Interviewer: An asparagine on a helix of thioredoxin from Polyporaceae sits within hydrogen-bonding reach of our nanobody's CDR3, next to a patch of valines and prolines.

The target is: MVVKAISGIEEYHSIINSDKVVLVEFWAQWCGPCRVMSPVFENMSNGTNGIQFFKVNIDDEDAISGEIGVRSIPMFVAFQHGRKIDQFIGASPPGLETLIHKVKASA

The starting nanobody, numbered sequentially rather than by an antibody scheme, is: QVQLQESGGGLVQAGGSLRLSCKASGISLDDTLMTWYRQAPGKERELVALILNEEFRDTVDSVKGRFTISRDNVQNTVYLEMNNLKPEDTAVYYCNAFSLISLASYWGQGTQVTVSS

Modelled complex:
Amino acid sequence: MVVKAISGIEEYHSIINSDKVVLVEFWAQWCGPCRVMSPVFENMSNGTNGIQFFKVNIDDEDAISGEIGVRSIPMFVAFQHGRKIDQFIGASPPGLETLIHKVKASA
Amino acid sequence: QVQLQESGGGLVQAGGSLRLSCKASGISLDDTLMTWYRQAPGKERELVALILNEEFRDTVDSVKGRFTISRDNVQNTVYLEMNNLKPEDTAVYYCNAFSLISLASYWGQGTQVTVSS
């Protein structure tokens, strides 16, 4: 499954209001650790059913970044029904896998 | 055509060591995220360790200090050195390659590791 980039605040709200768990990577081109974690996120999307995977480039999406309060990247946030249900910040593939397993189990 | 061949599994007593190999063909390790997963009976496949390059490799907490991932770009092979093995490490170990160029994921067929108490 290919990770889709979110464009614009209206699409963002539509996506996070899903009945399914939505997992969003917040990243930027200047972010060195994102160069490692973005491929990890993409690969995990291919192996995970029941979760929708998206990404937001924080340089392109000021309104989205401001709303969620991005202070450090890469940041991975899980949403369901428009609510943030969990998150993980940092460049740790095991940490991201833990987030994914946790939100799959509790959804 | 991309192929991954795991080897080095087997039966070992607790406290023992094994070295798993994943030889890749049809793909260069330079542009590839290489990951070891394992799957115990009745459980979901779980991440064990990964390597992108000399500067970035990581392992899950449960094997930290016991397992080491490395690669040899000349042999196009990734290794998982497993020390101080425990019965809970018993699983089929799978090699995964994710191409940063094609964004495709490839899997080996797995190698069984069995750790007896």

Designer: That is target N43, which bonds to binder N96 and S105. All structures and binding changes here are computed, and none is confirmed by measurement. Each trial edits the template, the best design so far.

Interviewer: Trial 1 is L52M+F56Y+S105V. In CDR2, L52 touches target V36, and F56 touches V36 and P93; S105 bonds to N43. What is the effect on affinity?

Designer: Predicted affinity decreases sharply, and no reliable pose emerges. Valine cannot supply serine's side-chain hydrogen bond, but any of these edits could be responsible.

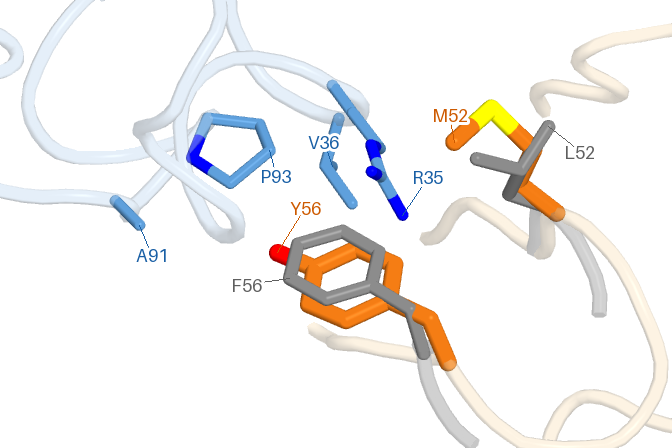
F56Y and L52M near target V36 and P93, with old side chains gray, new ones orange and target residues blue. In every panel, a dashed line is a polar contact in that particular model; only those that persist from model to model count as bonds in the text.

Interviewer: Trial 2 is L33Q, at a CDR1 leucine resting on target V40. Is binding impaired?

Designer: Not at all; it's predicted to improve, and this becomes the template. Q33 still meets V40, while binder framework residue L47 gains contact with target P93 and P94. The benefit may come from a shift in how the nanobody sits.

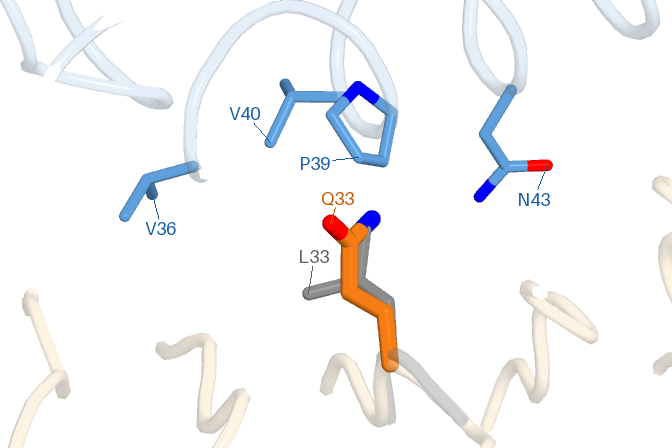
L33Q with target V36, P39, V40 and N43.

Interviewer: Trial 3 is L52Y+L100F. L52 lies against target V36, and L100, in CDR3, against P39. Is that bad news for binding?

Designer: Yes, very bad news in the prediction, with no dependable pose. Both leucines become aromatic, so crowding is plausible, though this pair cannot tell us where.

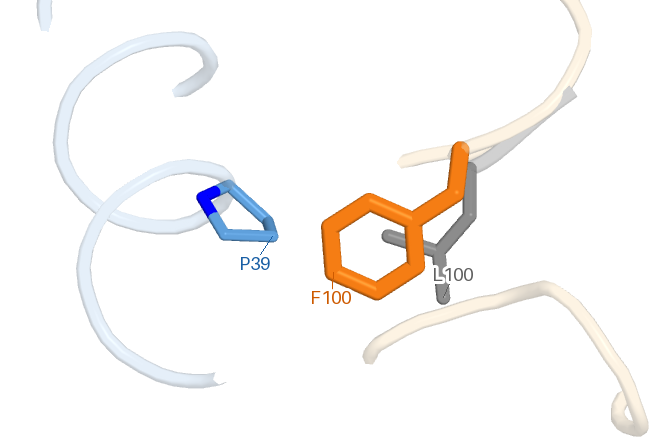
L100F overlaid on the template's pose, beside target P39.

Interviewer: Trial 4 is L100F alone, at that P39 contact. Up, down or flat?

Designer: Far down, as modelled, again without a convincing pose. This edit is enough by itself, perhaps because a rigid ring fits against the proline less easily than leucine does.

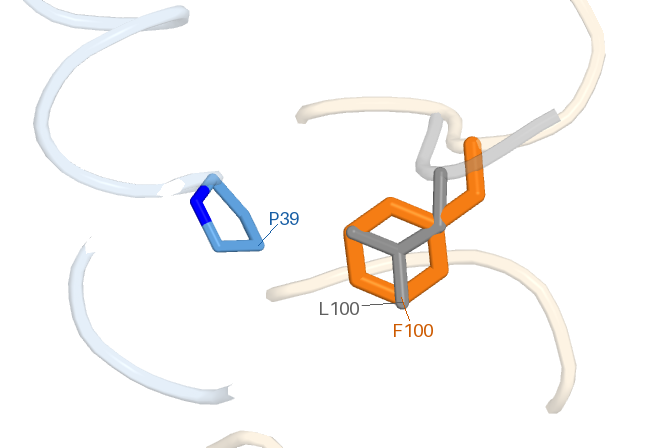
The single edit L100F on the template's pose, near target P39.

Interviewer: Trial 5 is Q33V+F98N. Q33 contacts target V40, while F98 in CDR3 spans P39, E42 and N43. How does affinity respond?

Designer: Computed affinity falls steeply, and the binder has no clear placement. Losing the ring's broad surface could explain it, but the shorter residue at 33 may contribute.

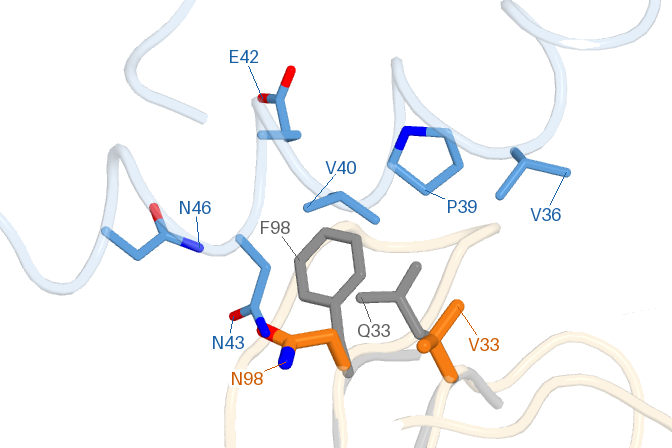
F98N and Q33V on the template's pose, with target P39, V40, E42 and N43.

Interviewer: Trial 6 is F56W+T59P, both in CDR2. F56 covers target V36 and P93, and T59 just grazes P94. Does binding suffer?

Designer: Yes, severely, according to the prediction. W56 keeps V36 but loses P93, P59 makes no lasting contact, and binder Q33 leaves V40. Either the larger ring or proline's backbone constraint could displace the loop.

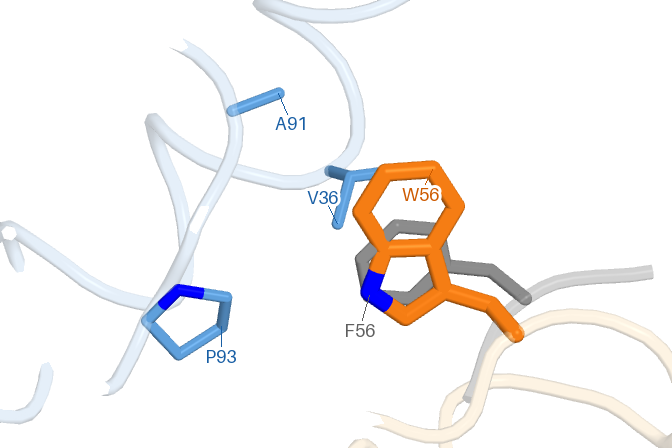
F56W with target V36, A91 and P93.

Interviewer: Trial 7 is N96H+F98D+L100V, all in CDR3. N96 bonds to target N43, F98 covers P39, E42 and N43, and L100 touches P39. Is this bad news?

Designer: Yes, predicted binding is much poorer, with no trustworthy pose. Aspartate near the acidic E42 could be repelled, and nonpolar surface shrinks, but the edits aren't separated.

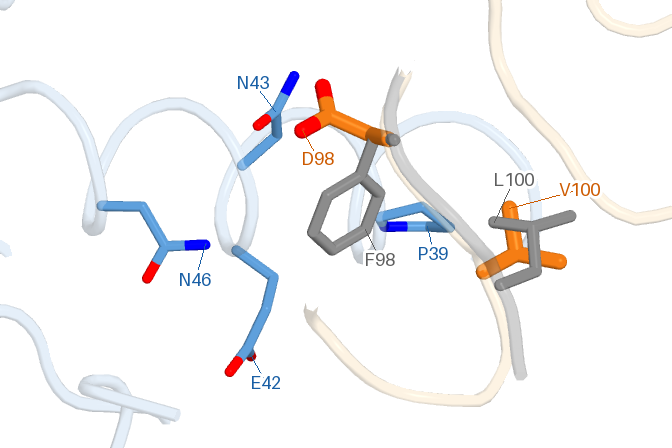
F98D and L100V on the template's pose, near target P39, E42 and N43.

Interviewer: Trial 8 is T59R, at the threonine that brushes target P94. Up, down or flat?

Designer: Well down in the prediction, and the pose is unresolved. So faint an original contact doesn't explain the loss.

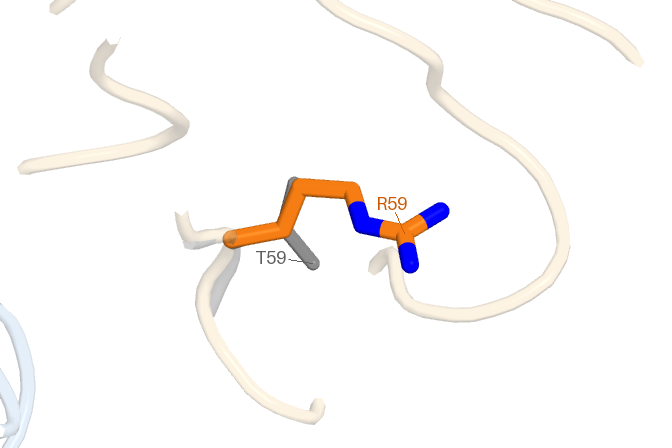
T59R on the template's pose, with no target residue close enough to draw.

Interviewer: Trial 9 is T59I, putting a nonpolar, branched side chain at the same spot near P94. What happens to affinity?

Designer: Expected affinity drops heavily, with no settled pose. Since charged and nonpolar replacements both fare poorly, threonine's small size or hydroxyl may support the binder's own structure.

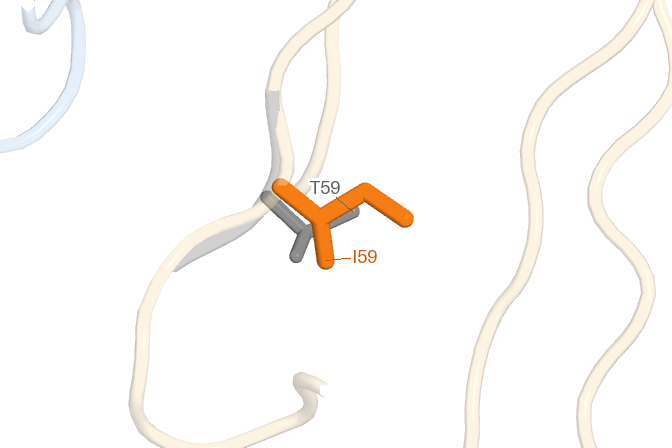
T59I on the template's pose, with no target residue near enough to show.

Interviewer: Trial 10 is L103H+S105T in CDR3. L103 only skims target E42 and N46, and S105 bonds to N43. Is binding impaired?

Designer: No, it's enhanced in the prediction, and both edits join the template. H103 hydrogen-bonds to E42, packs against E42 and V2, and pairs backbone to backbone with target M1. T105 keeps the N43 bond, and both bonds to and rests against N46. Polar groups seem to suit this polar edge, though the edits share the credit.

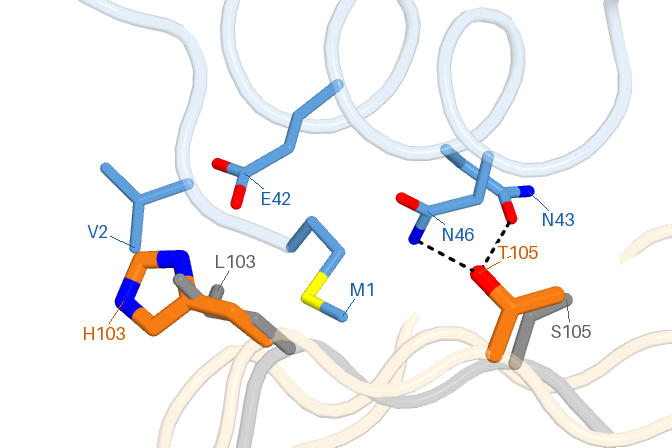
L103H and S105T with target M1, V2, E42, N43 and N46.

Interviewer: Trial 11 is L29F+Q33L+R57P. Q33 now touches target P39 and V40; L29 in CDR1 and R57 in CDR2 have no regular target contact. Is that bad news?

Designer: No, it's good news for predicted binding, and all three carry forward. The restored L33 covers P39 and V40, while F29 and P57 stay off the target. Binder L47 loses P94, and F56 and D58 lose their packing against P93, so contacts don't explain the gain. Loop shape might, and we cannot conclude that leucine itself beats glutamine.

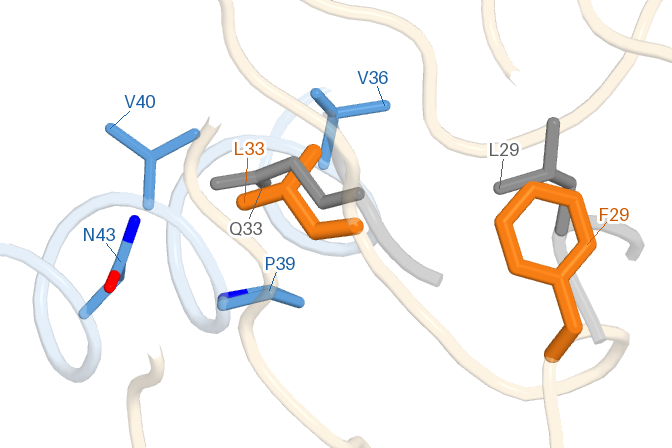
Q33L and L29F, with target V36, P39, V40 and N43.

Interviewer: Trial 12 is F98L, replacing the ring over target P39, E42 and N43. Up, down or flat?

Designer: Sharply down, as computed. L98 touches the same residues, and binder L33 and H103 add packing against N43 and M1, respectively. But H103 loses its backbone bond to N46, and T105 loses its N43 bond and N46 packing. The ring may hold CDR3 where those interactions can form.

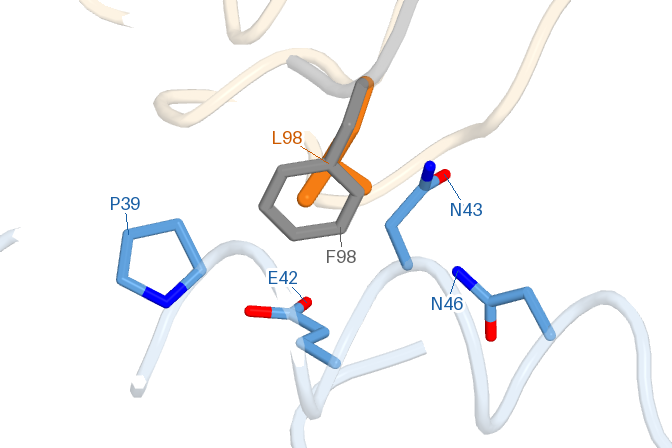
F98L with target P39, E42, N43 and N46.

Interviewer: Trial 13 is N96S, at a hydrogen-bond partner of target N43. What is the effect on affinity?

Designer: Predicted affinity decreases greatly, leaving no credible pose. Serine is polar too, but probably lacks the reach and bonding geometry of asparagine's amide.

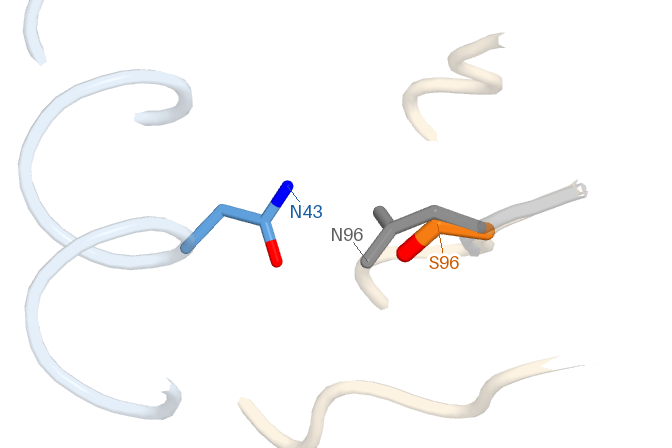
N96S on the template's pose, beside target N43.

Interviewer: Trial 14 is L33F+T35I+D58L. L33 sits on target P39 and V40, T35 in CDR1 grazes N43, and D58 in CDR2 grazes P93. Is binding impaired?

Designer: Yes, badly, in the model. F33 keeps leucine's contacts, I35 still hardly reaches N43, L58 packs against P93, and binder E44 meets target H101. However, binder L52 loses V36. The added bulk may tilt the nanobody, though no single edit can be blamed.

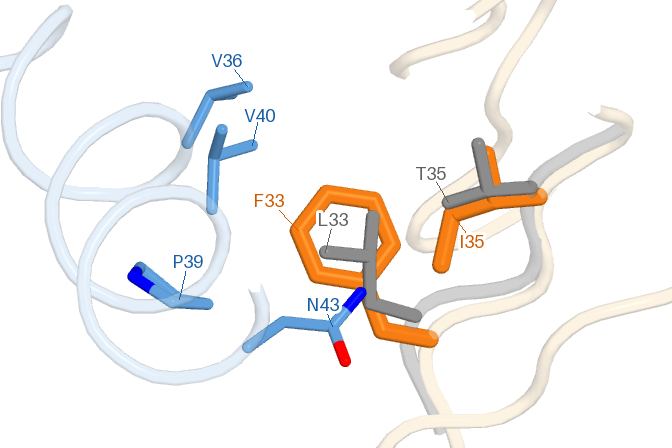
L33F and T35I with target V36, P39, V40 and N43.

Interviewer: Trial 15 is A104P, at a CDR3 alanine in light contact with target N46. Is it bad news?

Designer: Yes, the predicted loss is large, and the pose is uncertain. Proline removes a backbone NH and restricts the chain, which could misalign its bonding neighbours, H103 and T105.

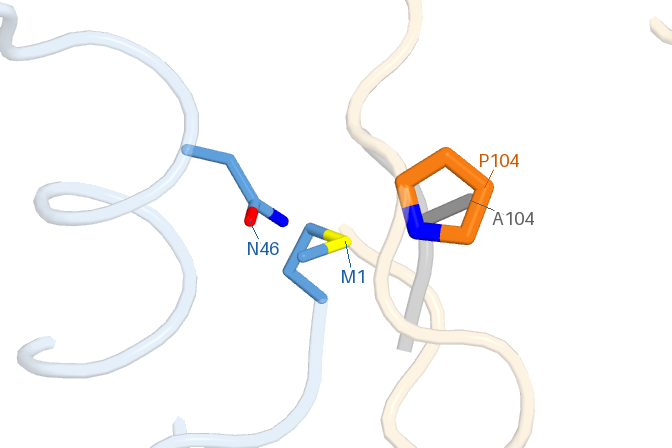
A104P on the template's pose, near target M1 and N46.

Interviewer: Trial 16 is F98H, changing the ring that lies across target P39, E42 and N43. Up, down or flat?

Designer: Far down in the prediction. H98 gains a hydrogen bond to E42 and still packs against E42 and N43, and binder H103 adds packing against M1, but H98 loses P39. Together with F98L, this suggests the position needs a side chain both large and nonpolar.

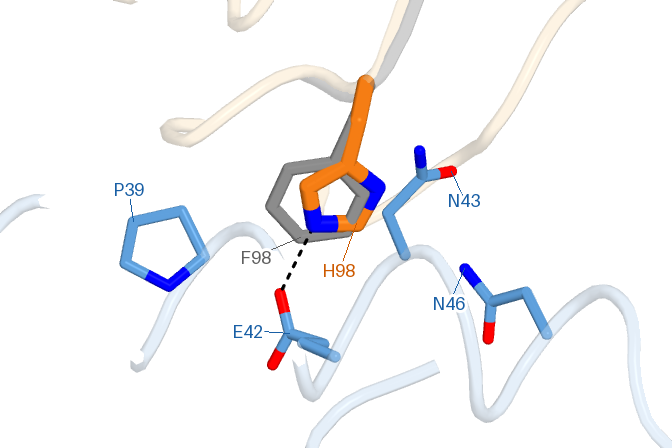
F98H with target P39, E42, N43 and N46.

Interviewer: Which design is best overall?

Designer: The template from trial 11, carrying L29F+R57P+L103H+S105T, with position 33 back at leucine. It is predicted to bind far better than the start, and its modelled interface is confident.

Its sequence is: QVQLQESGGGLVQAGGSLRLSCKASGISFDDTLMTWYRQAPGKERELVALILNEEFPDTVDSVKGRFTISRDNVQNTVYLEMNNLKPEDTAVYYCNAFSLISHATYWGQGTQVTVSS

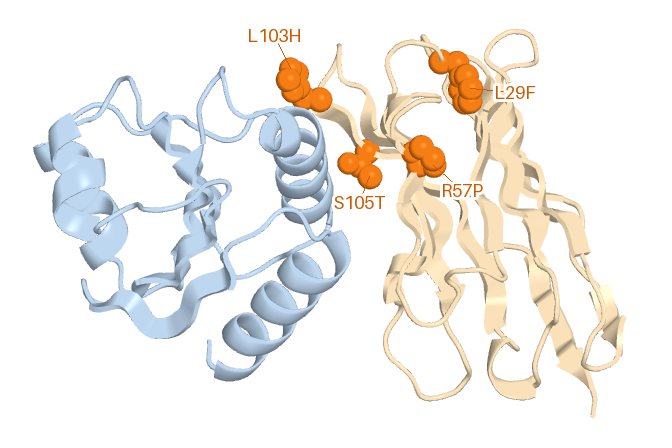
The final complex, with the target pale blue, the binder pale orange and side chains that differ from the start as orange spheres.

Interviewer: What does this target want from a binder?

Designer: The predictions favor nonpolar cover for its valines and prolines: binder F98 and L100 on P39, L33 on P39 and V40, L52 and F56 on V36, L47 and L50 on P93, and V60 on P94. Binder L47 also makes a backbone hydrogen bond to E97, and position 33 accepts glutamine.

Along the polar edge, they favor well-placed hydrogen bonds: binder N96 to N43, T105 to N43 and N46, and H103 to E42, with its backbone reaching M1 and N46.

They argue against a smaller or more polar residue at binder position 98, serine at 96, phenylalanine at 100, proline at 104, and arginine or isoleucine at 59. Bulkier residues at 52 and 56 also fare poorly, though only alongside other edits. In these models, a new contact is worth little when it comes at the cost of the existing fit.